The target is the YlxR domain-containing protein from Corynebacterium.

Target sequence: MSKGMNPVRTCIATHKRFDDAHLLRMVIDPNDHHRILADPGRGLPGRGAWITPELSALEKALQRRAFARAFKTSRKLDAGHVRTYLEARAASPTRECKEDRH

Starting nanobody, numbered sequentially along the chain: EVQLVESGGGLVQPGGSLRLSCAASGRTSSIVEMAWYRQAPGKGRELVAGIYSGGIIVYADSVKGRFTISRDNAKNTLYLQMNSLRPEDTAVYYCAAVAPPPGSSSSRPYPWEFYWGQGTLVTVSS

This is the structural model for those sequences.
Amino acid sequence: MSKGMNPVRTCIATHKRFDDAHLLRMVIDPNDHHRILADPGRGLPGRGAWITPELSALEKALQRRAFARAFKTSRKLDAGHVRTYLEARAASPTRECKEDRH
Amino acid sequence: EVQLVESGGGLVQPGGSLRLSCAASGRTSSIVEMAWYRQAPGKGRELVAGIYSGGIIVYADSVKGRFTISRDNAKNTLYLQMNSLRPEDTAVYYCAAVAPPPGSSSSRPYPWEFYWGQGTLVTVSS
């Protein structure tokens, strides 16, 4: 019997469903309710929202005000922390001659 | 790739203090998050404290006011100062780092890569 049943989540930017292993979890910062934290470690408390881990998905979510809907709040939310994570991912070297895979 | 080596664990009496260290090496400039997790016997691994991009620090409620996380960027070393230790703090403590995958490919949207140390045991007992 397979133990590989992963939760399926909806990306807030694209509305497509994915195995959550392929999505970035995000939460409201428990110490600053106006700030969204990226939670790749999945350890932060609170309501989670999920997004495809790409800058284009973040821009789409901002354009569509998807964060306010996902977190069910009228507060202005700062996604700068999430942007920083996604920019670091996008800036990774692309000239890998060998690919590490399991 | 990122390698993490923890140190500083040991046996300490309740009310005592320990300082954990985690030395990072390899692709350290790519690291976007570092954190301490712990796992007590029979329990899942839980976040203790993390340092996130922008200098944001988050503590688990159970350790707030007793533990202090810090990072020495020049040494690529993460610290956890643990004061006022209690028996329920007994666990294996793991250093974790998060970085984007090396050699990114546009056809491969996959999650962040997690790197874990081997863990250091902290026992709080009389």

All structures and binding effects described here come from computation, and only experiments could confirm them.

Trial 1, I56W, is predicted to diminish binding. In the starting design, which is the first baseline, I56 of CDR2 rests against the target's strand residues R35 and L37 and its helix residue H81. The tryptophan variant cannot be placed reliably on the target. A large, rigid ring may not fit a spot that suits a compact aliphatic side chain.

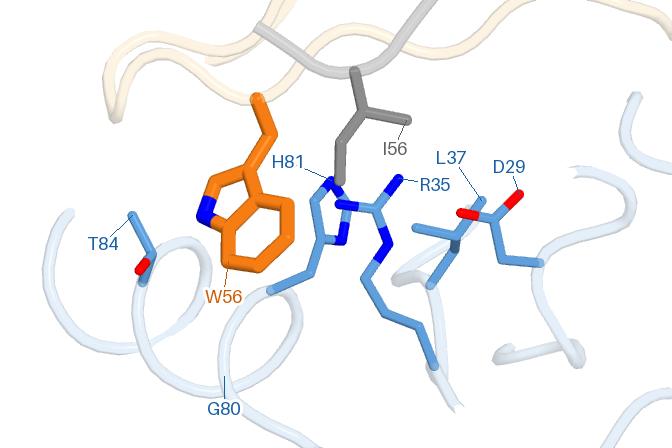
I56W, with the old side chain in gray, the new one in orange, and target residues including R35, L37 and H81 in blue. Here and below, any dashes link polar atoms that lie close in one sampled model; the text counts only contacts that most of the models share.

Trial 2 makes the neighboring CDR2 swap, I57N, and predicted affinity is lower. I57 only grazes target N31, and the variant has no dependable binding pose. So slight a contact does not explain the loss, and isoleucine stays.

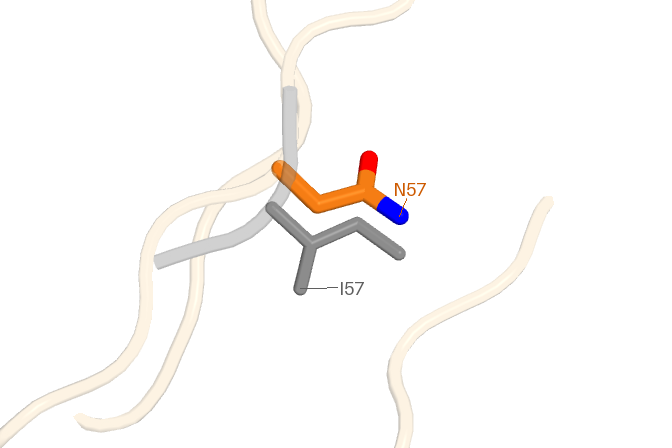
I57N, with no target residue close enough to draw.

Trial 3, W112R in CDR3, is expected to reduce affinity. The tryptophan lies against target L24, P40, Y85 and R89, spanning a strand, a loop and a helix. No clear pose emerges with arginine, which probably cannot replace that broad nonpolar face and would bring a positive charge near target R89.

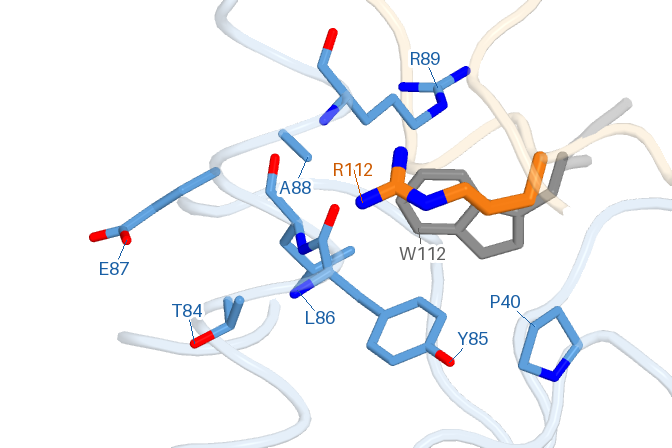
W112R laid onto the earlier design's pose, with target residues including P40, Y85 and R89.

Trial 4, P102S/R108N, gives a predicted gain. Both positions are in CDR3. Residue 102 has no lasting target contact before or after, and R108 only brushes target R89, a contact that N108 gives up. Nearby, the backbone of binder P111 gains a hydrogen bond to that same R89. Removing a positive charge beside the target arginine, or freeing the loop from a proline, may let CDR3 settle better, but the swaps are not separated here. Both enter the baseline.

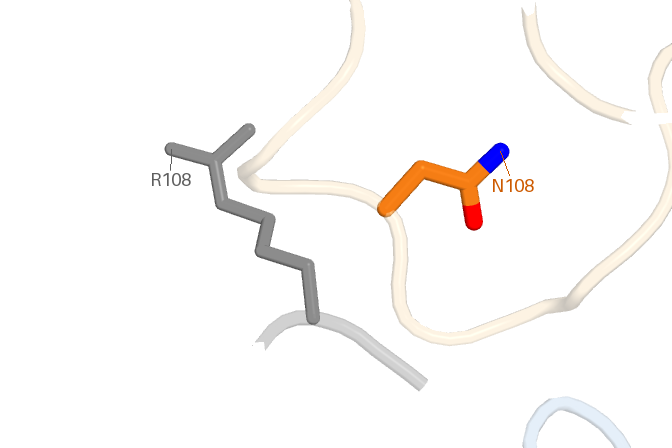
R108N, with the old binder laid onto the new pose and no target residue near enough to show.

Trial 5, Y110W/P111Y in CDR3, brings a large predicted loss. In the baseline, Y110 lies against target P40 and R42 and hydrogen-bonds to the P40 backbone, while P111 contacts target P53 and R89 and makes its backbone bond to R89. The variant's placement is uncertain. Two bulkier neighbors may crowd this stretch or reshape the loop, though neither can be blamed alone.

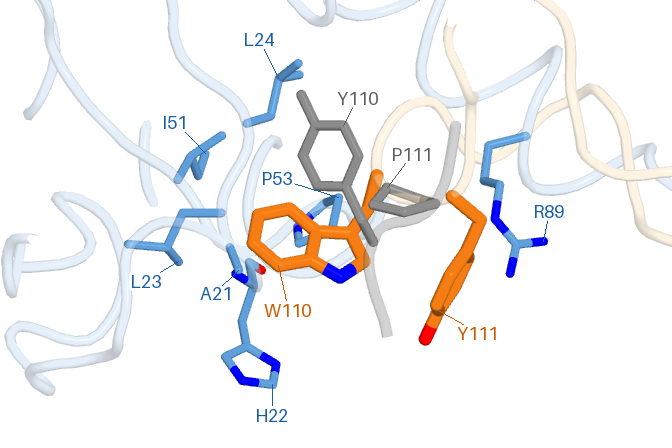
Y110W/P111Y laid onto the earlier design's pose, with target residues including A21, P53 and R89.

In trial 6, V98I/W112M, predicted affinity is much lower. Both CDR3 residues normally touch target P40, and W112 also reaches target Y85 and R89. The variant finds no convincing pose. Together with W112R, this suggests that the flat indole ring matters, although extra bulk at binder position 98 could contribute.

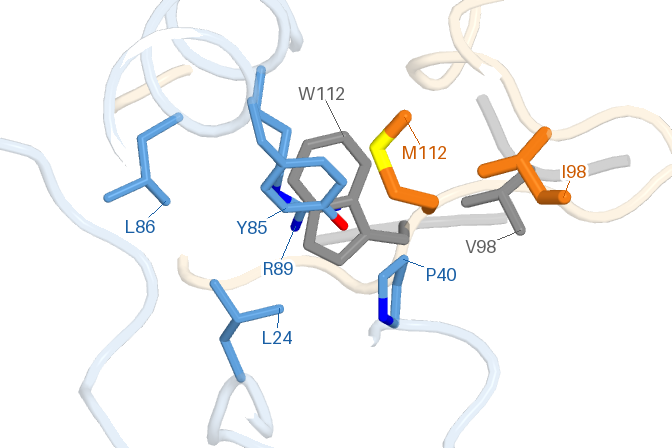
V98I/W112M, with target L24, P40, Y85, L86 and R89.

Trial 7, S102P/E113R, is predicted to diminish binding sharply. It restores the original CDR3 proline and reverses the charge next to binder W112. Neither S102 nor E113 holds a steady target contact, and the variant cannot be positioned with confidence, so contacts offer no explanation. The baseline keeps S102 and E113.

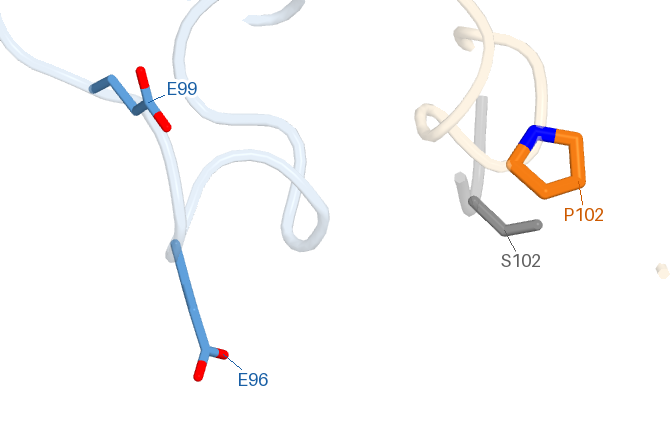
S102P, with target E96 and E99.

Trial 8, S53R in CDR2, is expected to enhance affinity. Serine touches only target Y85, whereas arginine lies against both T84 and Y85 and hydrogen-bonds through its backbone to target H81. Its long side chain plausibly covers more of this helix face. Elsewhere, the backbone of binder P109 gains a hydrogen bond to target H22, binder P100 loses contact with target A88, and binder E33 comes close to the like-charged target D39. The net benefit may therefore involve a wider adjustment. R53 is carried forward.

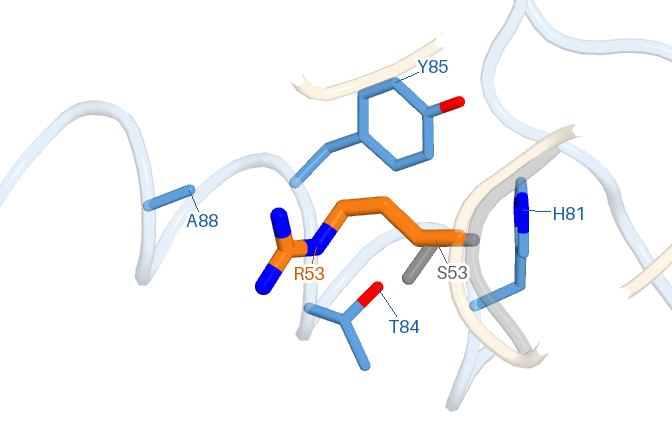
S53R, with target H81, T84, Y85 and A88.

Trial 9 combines CDR1 and CDR2 swaps, E33D/Y52R, for a large predicted loss. E33 contacts target P40 and Y85 and hydrogen-bonds to Y85, while Y52 leans on target L44. With no reliable pose for the variant, the causes can only be inferred. Aspartate may be too short to keep the hydrogen bond, and charged arginine may be a poor partner for a leucine.

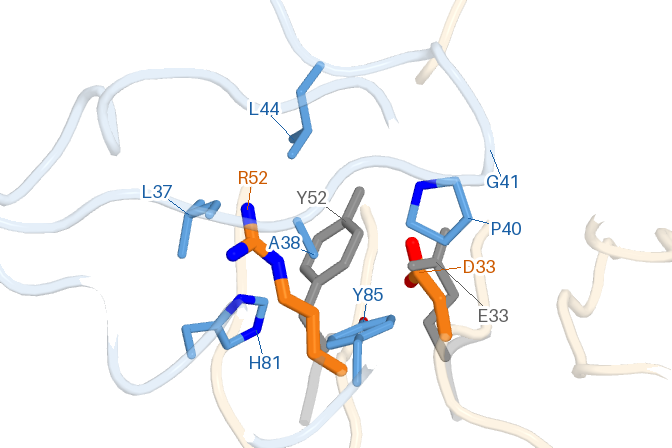
E33D/Y52R laid onto the earlier design's pose, with target residues including P40, L44 and Y85.

Trial 10, Y110S, leaves predicted affinity about the same. In the current baseline this CDR3 tyrosine rests on target A21, and the serine only skims target R89. The aromatic ring appears dispensable, but removing it offers no advantage, so Y110 remains.

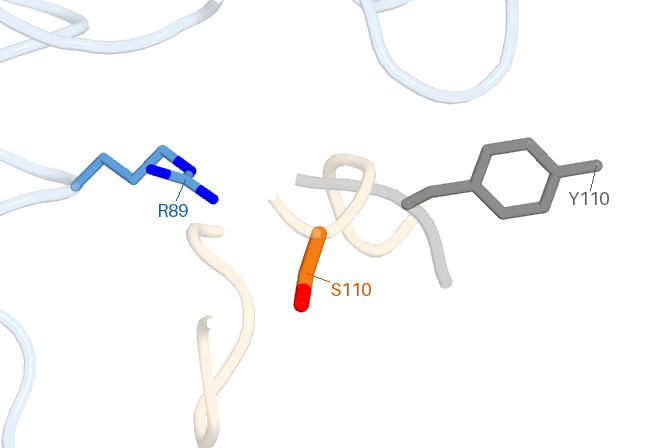
Y110S and target R89, with the old binder laid onto the new pose.

Trial 11, Y52V, is expected to reduce affinity greatly. Valine touches target H81 in place of the tyrosine's contact with L44, and the binder's framework residue Y37 also loses its contact with target G43. Both lost contacts lie on the same target loop, which suggests that being hydrophobic is not enough at position 52. The side chain probably needs the reach and surface to meet L44.

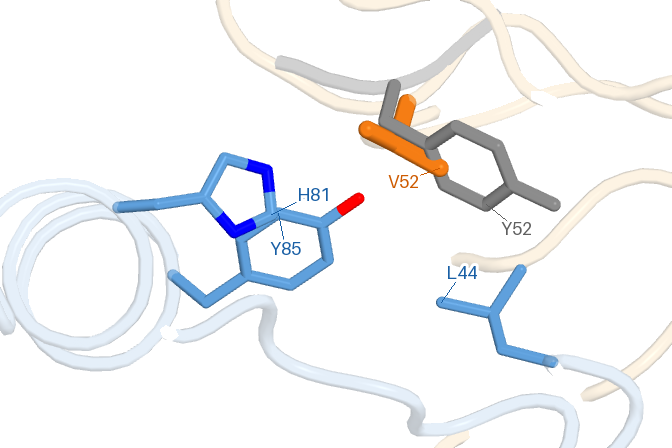
Y52V, with target L44, H81 and Y85.

With Y52S/P101D in trial 12, predicted affinity is far lower. Serine removes the ring that meets target L44, while P101 in CDR3 has only glancing contacts with target S92, P93 and R95. The variant's binding mode is unresolved. Losing the tyrosine could account for the result, given Y52V, but an effect of the new aspartate cannot be excluded.

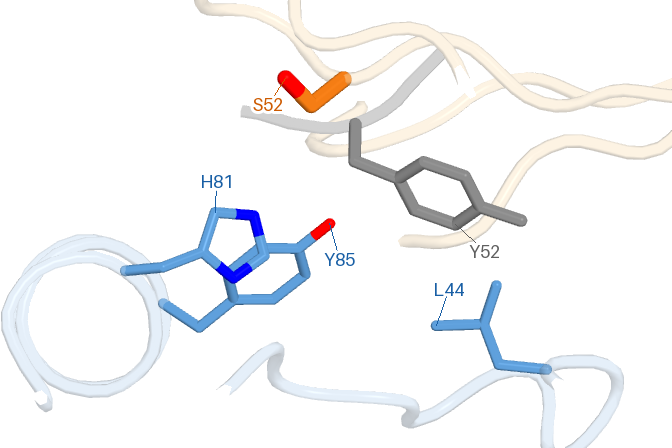
Y52S laid onto the earlier design's pose, with target L44, H81 and Y85.

Trial 13, S105G, makes no appreciable difference to predicted binding. S105 in CDR3 barely reaches target R95, and glycine makes no persistent contact. This fits a peripheral position whose side chain contributes little. The baseline is unchanged.

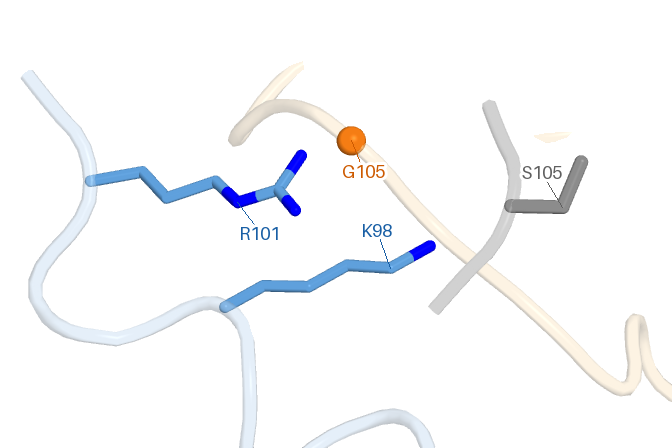
S105G with target K98 and R101, the old binder laid onto the new pose.

Trial 14, F114L in CDR3, is predicted to boost binding. Phenylalanine sits against target P40 and G41, which leucine only just touches, so the local contacts do not explain the gain. Elsewhere, binder Y110 regains its hydrogen bond to the backbone of target P40, and binder P109 loses its backbone bond to target H22. The smaller side chain may allow CDR3 to seat differently against the target loop. L114 joins the baseline.

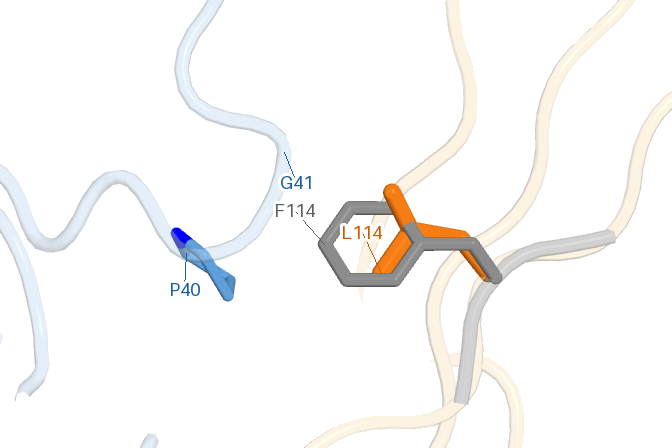
F114L, with target P40 and G41.

Trial 15, I56G, produces a large predicted loss. Glycine removes the CDR2 side chain that meets target R35, L37 and H81, and no trustworthy pose remains. Since tryptophan also lowers predicted affinity here, the site seems to favor a medium-sized hydrophobic residue. Glycine may additionally loosen the backbone.

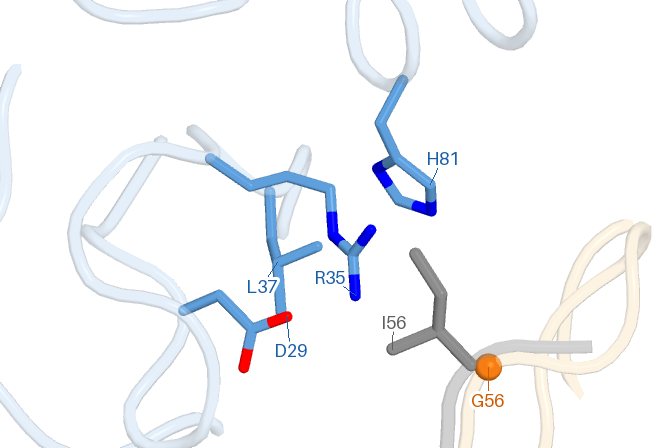
I56G laid onto the earlier design's pose, with target D29, R35, L37 and H81.

In trial 16, Y110N, predicted affinity is essentially unchanged. Y110 now contacts target A21, P40 and R42, with hydrogen bonds to R42 and the P40 backbone, whereas asparagine merely brushes A21. The contacts do not explain why this costs so little, but the result agrees with Y110S: a side chain can look well connected and still be replaceable. The swap is not kept.

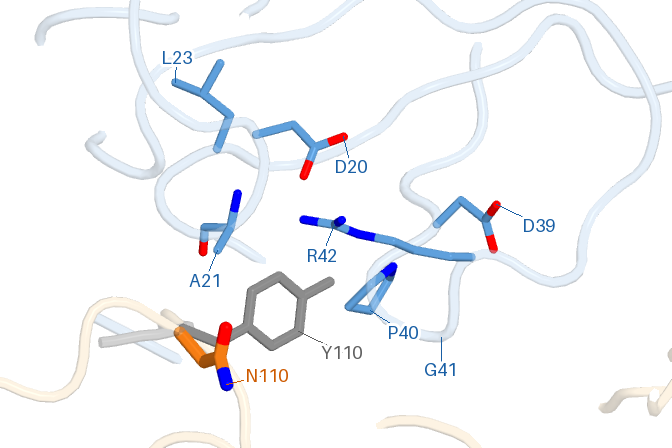
Y110N, with target residues including A21, P40 and R42.

The best design overall is the baseline from trial 14, which carries S53R/P102S/R108N/F114L. Its predicted affinity is much higher than that of the starting design, and its interface is modelled with confidence.

Final sequence: EVQLVESGGGLVQPGGSLRLSCAASGRTSSIVEMAWYRQAPGKGRELVAGIYRGGIIVYADSVKGRFTISRDNAKNTLYLQMNSLRPEDTAVYYCAAVAPPSGSSSSNPYPWELYWGQGTLVTVSS

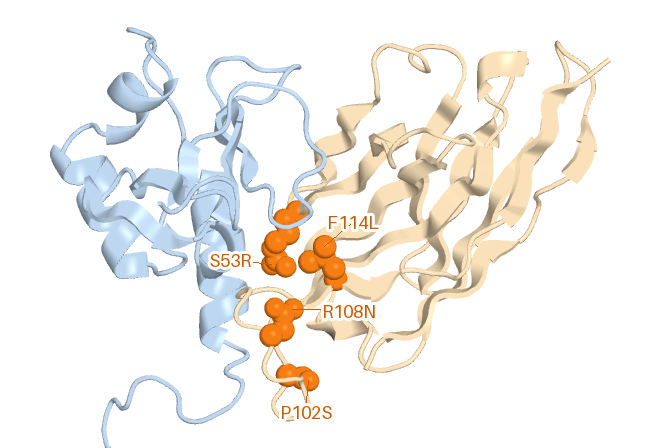
The whole final complex, with the target in pale blue, the binder in pale orange and the side chains that differ from the start as orange spheres.

The predictions favor a binder that covers both the target's helix face from H81 to R89 and its loop from P40 to L44. Binder W112 bridges the two and appears to need its broad aromatic ring. In CDR2, the preferred residues are tyrosine at 52 to reach target L44, a medium-sized hydrophobic residue such as isoleucine at 56 against target R35, L37 and H81, and arginine over serine at 53 along target T84 and Y85. Around these, binder V32 and E33 meet target Y85, V98 meets target P40, P100 and P111 meet target R89, and Y37, L47 and V58 line target G43 and L44, although none of these supporting positions is tested alone.

In CDR3, the predictions also prefer leucine to phenylalanine at 114 and favor S102 and N108 as a pair, while positions 105 and 110 tolerate the smaller residues tried. They argue against shrinking Y52, replacing W112, making position 56 much larger or smaller, or putting asparagine at 57. The combinations Y110W/P111Y, E33D/Y52R and S102P/E113R are also strongly disfavored, with the share of each swap unresolved.